# A minibinder against a DUF2513 domain-containing protein

A lone tryptophan marked the binding site on this Enterobacterales DUF2513 domain-containing protein. It sat on a helix rich in glutamate and tyrosine, near a pair of strands and an acidic loop. All structures and binding changes described here were predicted by computation, and none was observed in an experiment.

Target sequence: MKRDWDLLRKMLVDVEEENDFFAALPAEPQSDAYSHVELYLSEYERWEAACNYFYGHTELLLDSELITGIQILSGGNGYHGFKLTSGLRLTSKGHDLLDTMRTPVLWESIKSTAKKKGVELSFDAVKVLGVAALKHLVG

Starting binder, 83 residues: SIRLSPETIRRIMRVLRKQIWRLEQTGDVESILERYKWLLPEVIFYAVSNGAEDIDEDKIDLDEMDVEELIELIRRLLDFLSQ

Modelled complex:
Amino acid sequence: MKRDWDLLRKMLVDVEEENDFFAALPAEPQSDAYSHVELYLSEYERWEAACNYFYGHTELLLDSELITGIQILSGGNGYHGFKLTSGLRLTSKGHDLLDTMRTPVLWESIKSTAKKKGVELSFDAVKVLGVAALKHLVG
Amino acid sequence: SIRLSPETIRRIMRVLRKQIWRLEQTGDVESILERYKWLLPEVIFYAVSNGAEDIDEDKIDLDEMDVEELIELIRRLLDFLSQ
């Protein structure tokens, strides 16, 4: 799974602003809403893939120590759920990274600079490019 | 009797395995039964109609099942479907 940096930024914003972080999860399809089983199964598989994408990005934030206070529950074959532990919040590292990504103009500049230079984004690269982009913008 | 392709059976089995995992994590029988109130009876009917001997449709009362009873039912369905 490739990192979706716009999703990661939005997720960090949602945690900081105490928005409903899990509102981005798609609703699970109801089996009785479909005229036959194969249509239901196709919608279920689409829903499952979307959940795996969201939870996969949540795990990236947890693994990078950018957010805390939640545990992702997983099994084989991409089963996912979650438990709140100490309560979902940004870490100090998460706040620092989000400060770099915060304004849309700066964030678009970071992405544009990485594309022009052929640099793959990482959390460290976002910080470096953010400093460079801010200097350029301010002048 | 209901005819299901081998591919459709495998996809149903994937859904059922996830529900066992969810039941083991949460114990939330009511949520699973509400979500699958149409699918689960259809799978039970398919299994019984196609010769599942360890599933007695007349003795199944989904509204009265506890978590262990529901996990056992789904496991029996999975065992039949894997044949």
């Amino acid at each position: 799974m490739k990192r979706d940096w716009d999703l990661l930024r939005k997720m960090l914003v949602d945690v900081e602003e105490e928005n409903d972080f899990f509102a981005a999860l798609p609703a699970e399809p109801q089996s009785d809403a479909y005229s036959h089983v194969e249509l239901y199964l196709s919608e279920y598989e689409r829903w499952e893939a979307a959940c795996n994408y969201f939870y996969g990005h949540t795990e990236l934030l947890l693994d990078s120590e950018l957010i805390t206070g939640i545990q992702i529950l997983s099994g084989g074959n991409g089963y996912h759920g979650f438990k709140l532990t100490s309560g979902l919040r940004l870490t100090s590292k998460g706040h620092d990274l989000l400060d770099t990504m915060r304004t849309p103009v700066l964030w678009e500049s970071i992405k544009s600079t990485a594309k022009k230079k052929g640099v793959e984004l990482s959390f460290d690269a976002v910080k470096v490019l953010g400093v460079a982009a801010l200097k350029h913008l301010v002048g | 009797s209901i005819r299901l392709s081998p591919e459709t059976i495998r996809r149903i089995m994937r859904v059922l395995r996830k529900q066992i995992w969810r039941l083991e994590q949460t114990g939330d029988v009511e949520s699973i039964l509400e979500r699958y109130k149409w699918l689960l009876p259809e799978v039970i009917f398919y299994a019984v109609s196609n010769g599942a001997e360890d599933i007695d449709e007349d003795k199944i009362d989904l509204d009265e099942m506890d978590v262990e009873e529901l996990i056992e039912l789904i496991r029996r369905l999975l065992d039949f479907l894997s044949q």

Binder helix 1 ran along the target's helix, from V37 to E48, and reached the strands around L73 and Y79. Binder helix 2 met the target's E28, S31, D32 and Y40. Every change below was made in the binder, and each mutant was compared with the current lead, initially the starting design.

## Helix 1 beside the target's strands

T26Y was favored by the calculation. The threonine had made no lasting contact, whereas the tyrosine lay against target L73 and hydrogen-bonded to the backbone of target F82. Its length probably brought the strands within reach, with a ring for the leucine and a hydroxyl for the backbone. This mutant became the current lead.

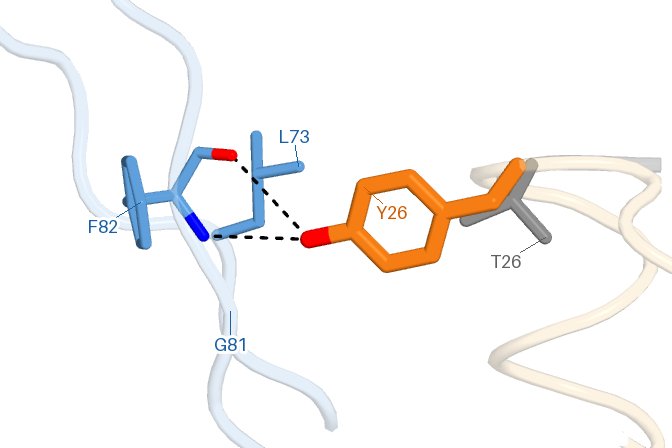
T26Y near target L73, G81 and F82, with the old side chain gray, the new one orange and target residues blue. These views use one predicted model apiece and draw its polar contacts as dashes; only those that persist from model to model count as bonds in the text.

K18H was predicted to be neutral and was not kept. Like the lysine, histidine rested on target W47 and Y79, and it added a hydrogen bond to target Y44. Either a lysine's hydrocarbon stem or an imidazole ring apparently suited this aromatic patch.

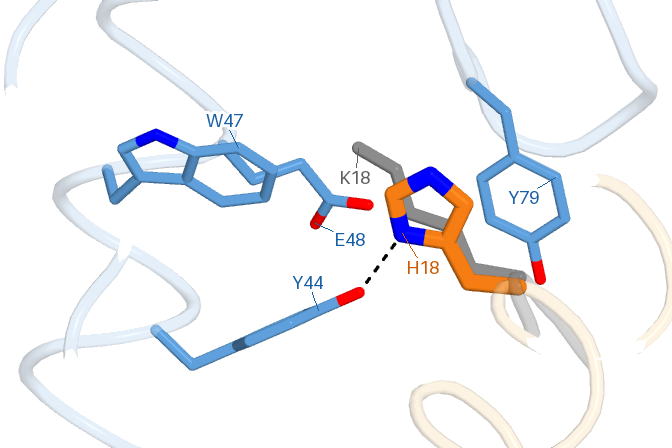
K18H with target Y44, W47, E48 and Y79.

## Helix 2 and the acidic loop

E42R made no appreciable difference to the prediction and was dropped. Neither side chain held a steady contact, so the reversed charge was presumably too far from the target to matter.

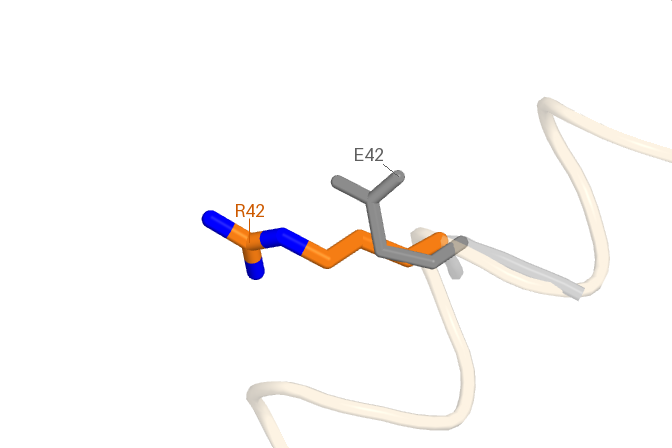
E42R, with no target residue close enough to be drawn.

For R35P the calculation was again neutral, and the current lead stood. Proline gave up the salt bridge to target E28 but packed against E28 and Q30, and the backbone hydrogen bonding to target S31 survived. That backbone contact may have mattered more than the charge.

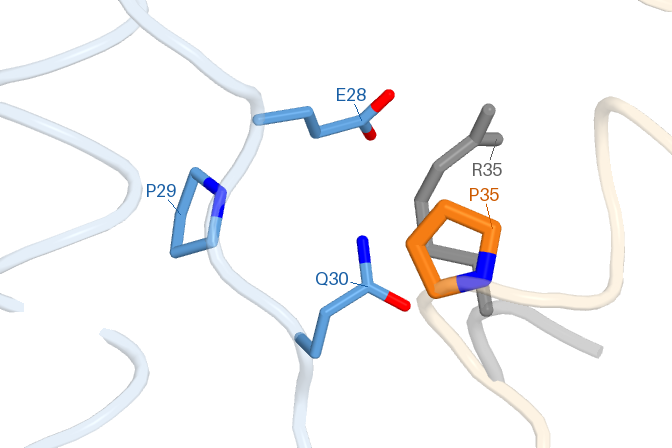
R35P beside target E28, P29 and Q30.

## Helix 1 along the target's helix

R11Y was strongly disfavored by the calculation. The arginine had lain across target L41 and E45, hydrogen-bonded to S42 and formed a salt bridge with E45. With tyrosine, the complex could not be modelled with confidence, so its contacts were unknown.

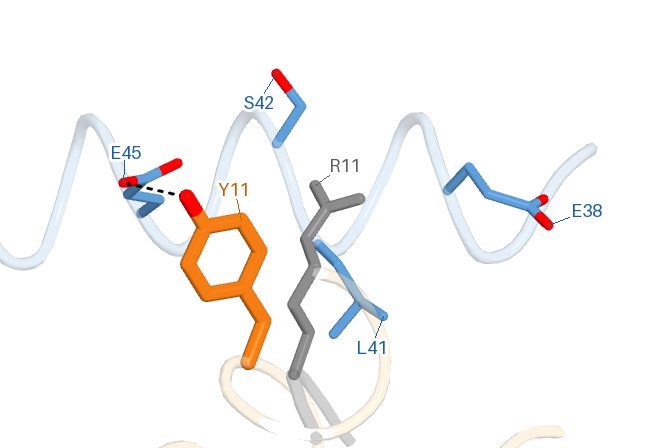
R11Y with target E38, L41, S42 and E45.

R11Q was predicted to be highly deleterious as well. Glutamine still touched target L41 but lost S42 and E45, and the hydrogen bond from binder T8 to target E38 disappeared. Both replacements suggested a need for arginine's reach and positive charge, and R11 stayed.

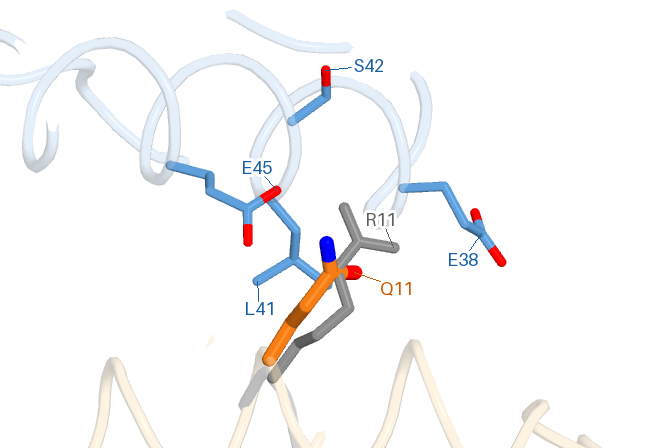
R11Q with target E38, L41, S42 and E45.

## Aromatic contacts on both helices

The calculation disfavored R17V/W21F, which was set aside. The tryptophan had spread across target L73, S74, G75, Y79 and H80, while phenylalanine only grazed N77 and H80. Position 17 was marginal before and after, so the smaller ring was the likelier cause, though it was not tested alone.

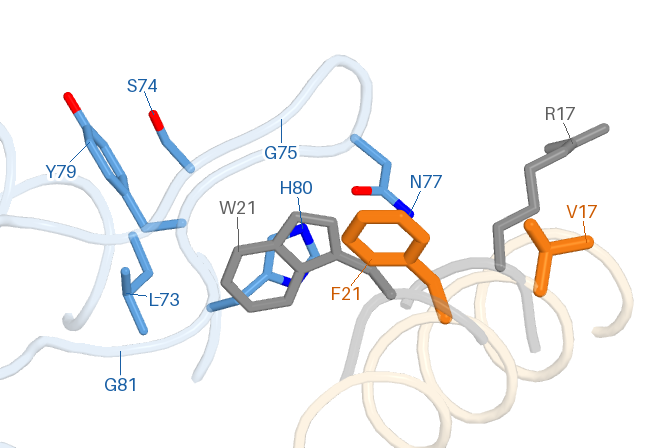
R17V/W21F with target L73, S74, G75, N77, Y79 and H80.

R22V/Y36D was predicted to be severely deleterious and was discarded. Valine removed the salt bridge to target E28. Aspartate kept a hydrogen bond to target Y40 but lost the tyrosine's packing and put a negative charge near E28. Together they probably turned attraction to that glutamate into repulsion.

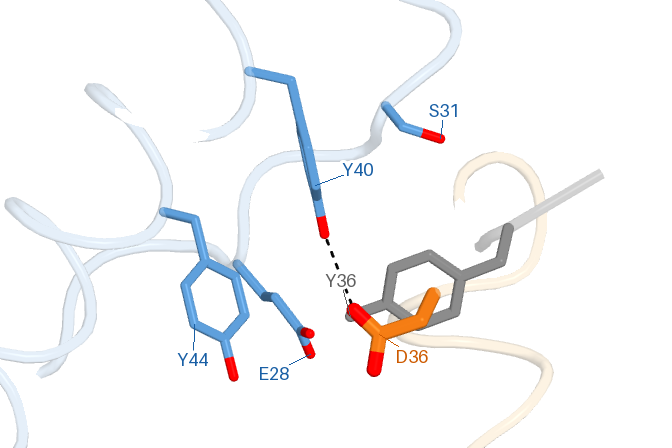
Y36D with target E28, S31, Y40 and Y44.

## The interface around target Y44 and Y79

V15E/K18N was heavily disfavored and went no further. Binder V15 had packed against target Y44; glutamate kept that contact and added packing and a hydrogen bond with Y40. Asparagine left target W47 and Y79 for hydrogen bonds to Y44, E48 and N77. The new bonds apparently could not offset lost aromatic packing and a more negative binder on an acidic surface.

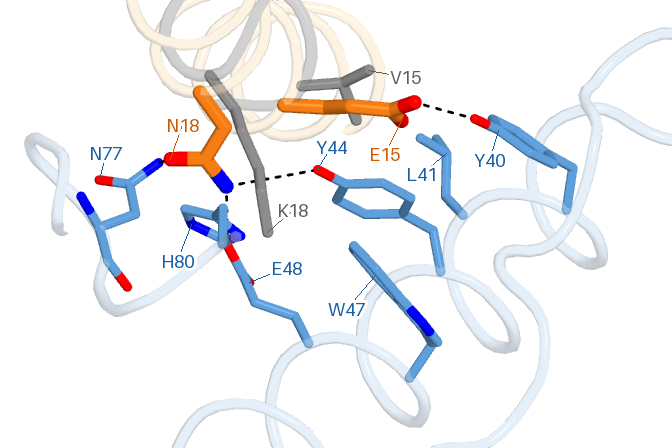
V15E/K18N with target Y40, L41, Y44, W47, E48 and N77.

The prediction for V15I/R35Y was deleterious, so the current lead remained. Isoleucine touched target L41 as well as Y44, while binder I12 lost target V37. Tyrosine, like proline earlier, gave up the E28 salt bridge but kept the S31 backbone bonding. Because proline had been tolerated, charge loss alone seemed insufficient, and added bulk at either position may have contributed.

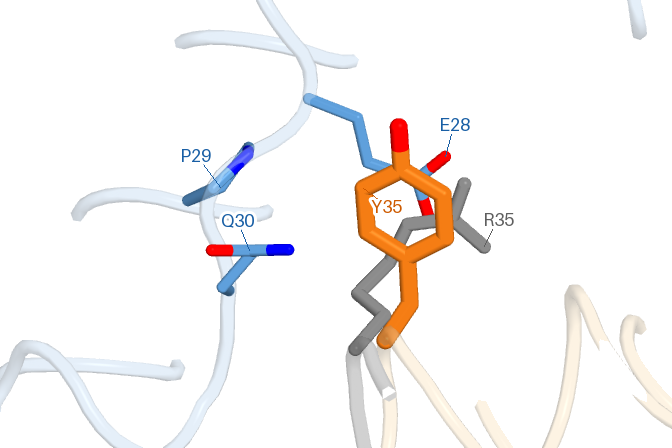
R35Y beside target E28, P29 and Q30.

V15W/Q19V was strongly disfavored by the calculation and was not retained. Tryptophan still met target Y44, and valine lost the glutamine's faint contact with it. Binder I12 came off target L41 and binder K18 off target W47, suggesting that the large ring wedged the helices apart, although a role for Q19V could not be excluded.

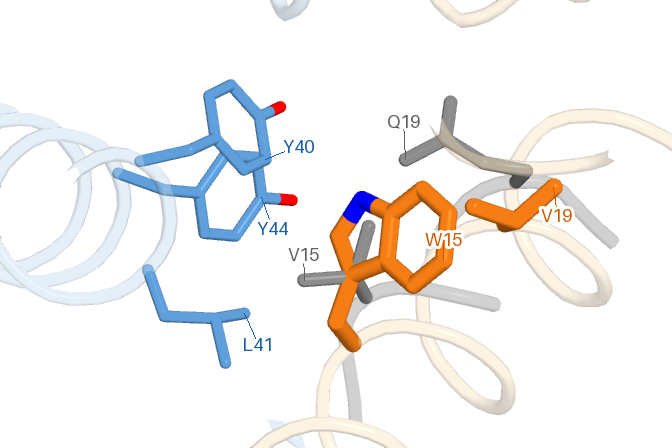
V15W/Q19V with target Y40, L41 and Y44.

R17Y came out neutral in the calculation and was not adopted. Arginine had only brushed target N77 and Y79, and tyrosine settled against N77 with no net benefit. This tolerance strengthened the suspicion that W21F had caused the earlier R17V/W21F penalty.

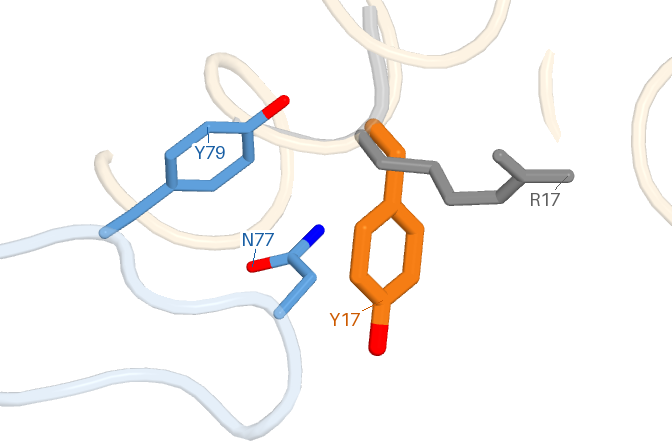
R17Y beside target N77 and Y79.

## Charged and polar side chains across the site

R22V/W38K was predicted to be deleterious and was rejected. Valine traded the salt bridge with target E28 for contact with H80. Binder W38 had packed against and hydrogen-bonded to target D32, whereas lysine lay against Q30 and made a backbone hydrogen bond with S31. The binder also shifted on the target, making the two changes hard to separate.

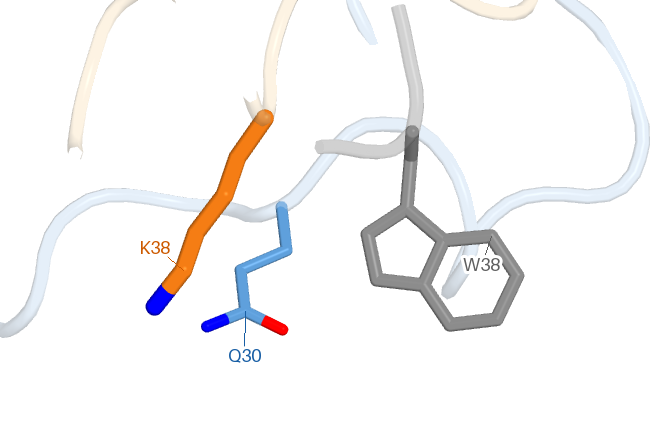
W38K near target Q30, with the old binder laid onto the new pose.

The calculation disfavored K18E, leaving the current lead in place. Glutamate abandoned target W47 and Y79 for G75 and N77, and hydrogen-bonded to G76, N77 and H80. It also sat near the like-charged target E48, and binder W21 lost Y79 and H80. As with asparagine, polar bonds seemed a poor substitute for aromatic packing.

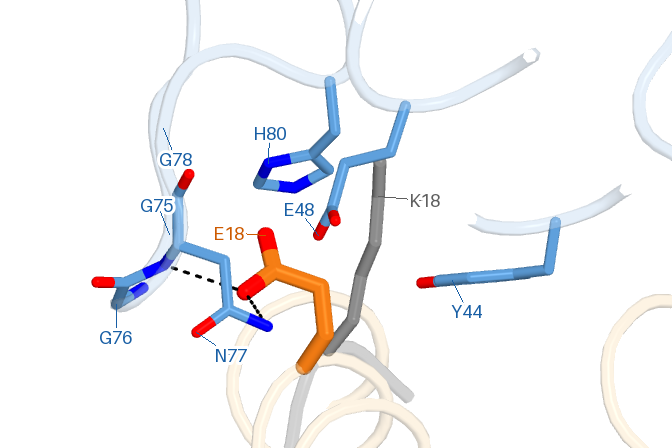
K18E with target Y44, E48, G75, G76, N77 and H80.

## Helix 2 near target S31 and V37

L39Q was predicted to be highly deleterious and was not carried forward. Leucine had only skimmed target S31, V37 and Y40, and glutamine packed against V37, so local contacts did not explain the result. Binder K18 lost target W47 and binder R11 its packing on target E45; perhaps the leucine had helped hold the binder's helices in position.

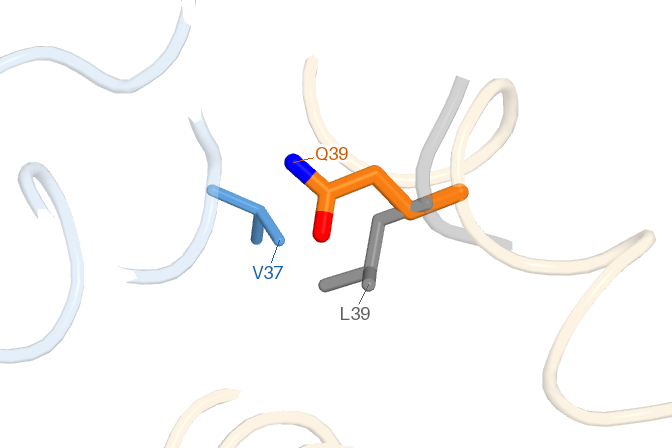
L39Q near target V37, with the old binder laid onto the new pose.

Y36N/W38A was predicted to be beneficial. Asparagine surrendered the tyrosine's packing and hydrogen bond with target Y40, retaining only slight contact with it and S31. Alanine lost the hydrogen bond to target D32 but nestled against S31 and D32, and the backbones of binder K37 and A38 both hydrogen-bonded to S31. Less bulk may have let helix 2 sit closer, though neither change was isolated. This mutant became the current lead.

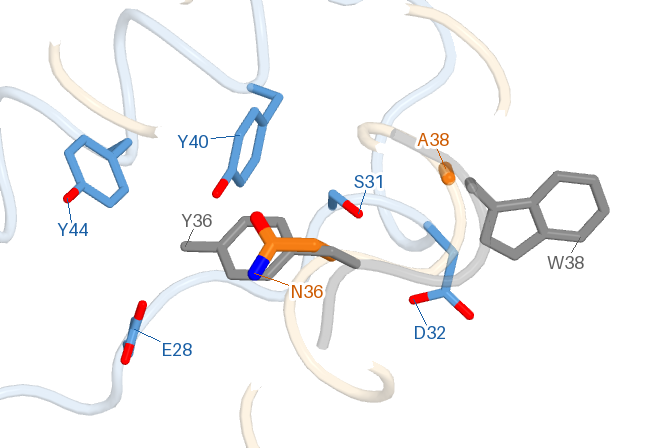
Y36N/W38A with target E28, S31, D32, Y40 and Y44.

## The patch at target W47

On this background, K18H was once more neutral in the prediction and was not kept. Histidine preserved the lysine's contacts with target W47 and Y79, and added packing and a hydrogen bond with Y44. Holding the aromatic patch again seemed sufficient.

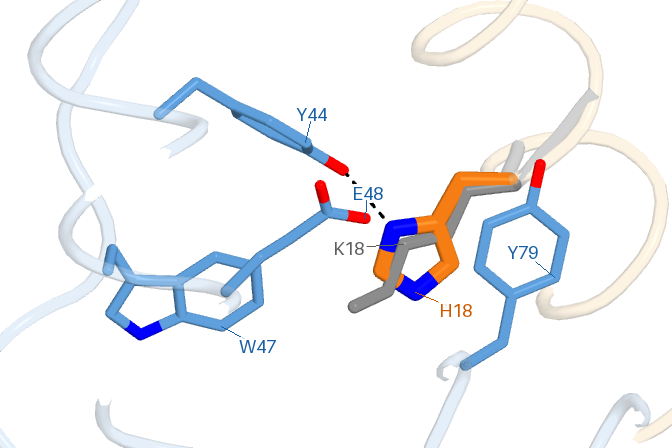
K18H with target Y44, W47, E48 and Y79.

## What the target preferred

The best design was T26Y/Y36N/W38A, which was favored over the start and had a confidently predicted interface.

Final sequence: SIRLSPETIRRIMRVLRKQIWRLEQYGDVESILERNKALLPEVIFYAVSNGAEDIDEDKIDLDEMDVEELIELIRRLLDFLSQ

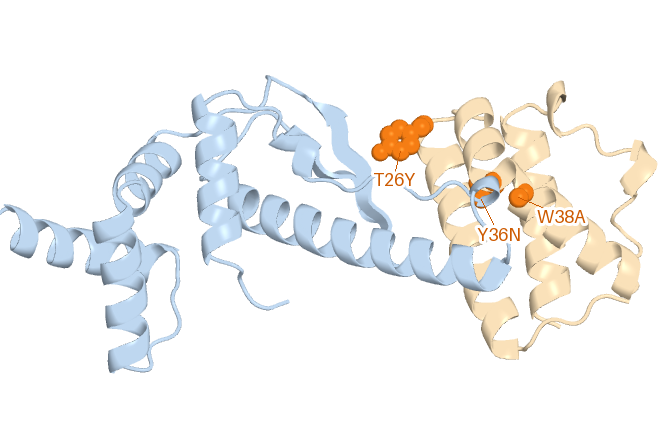
The final complex, with the target pale blue, the binder pale orange and side chains that differ from the start as orange spheres.

On binder helix 1, the predictions favored arginine at 11 for target L41, S42 and E45, lysine or histidine at 18 for target W47 and Y79, and tyrosine at 26 for target L73. Paired changes also pointed to a compact valine at 15 against target Y44, a broad tryptophan at 21 across the strands, and arginine at 22 for target E28. Binder T8, I12 and R14 contacted target E38, V37/L41 and E48, respectively, but were never varied.

On helix 2, the predictions favored backbone hydrogen bonding to target S31, with asparagine at 36 and alanine at 38 as a pair, and leucine at 39. Positions 17 and 42 tolerated the single changes tried, and 35 accepted proline. The calculations argued against replacing R11, putting glutamine at 39 or placing an acid at 18. Less certainly, they argued against acids at 15 or 36, extra bulk at 15, and trading aromatic packing on helix 1 for additional hydrogen bonds.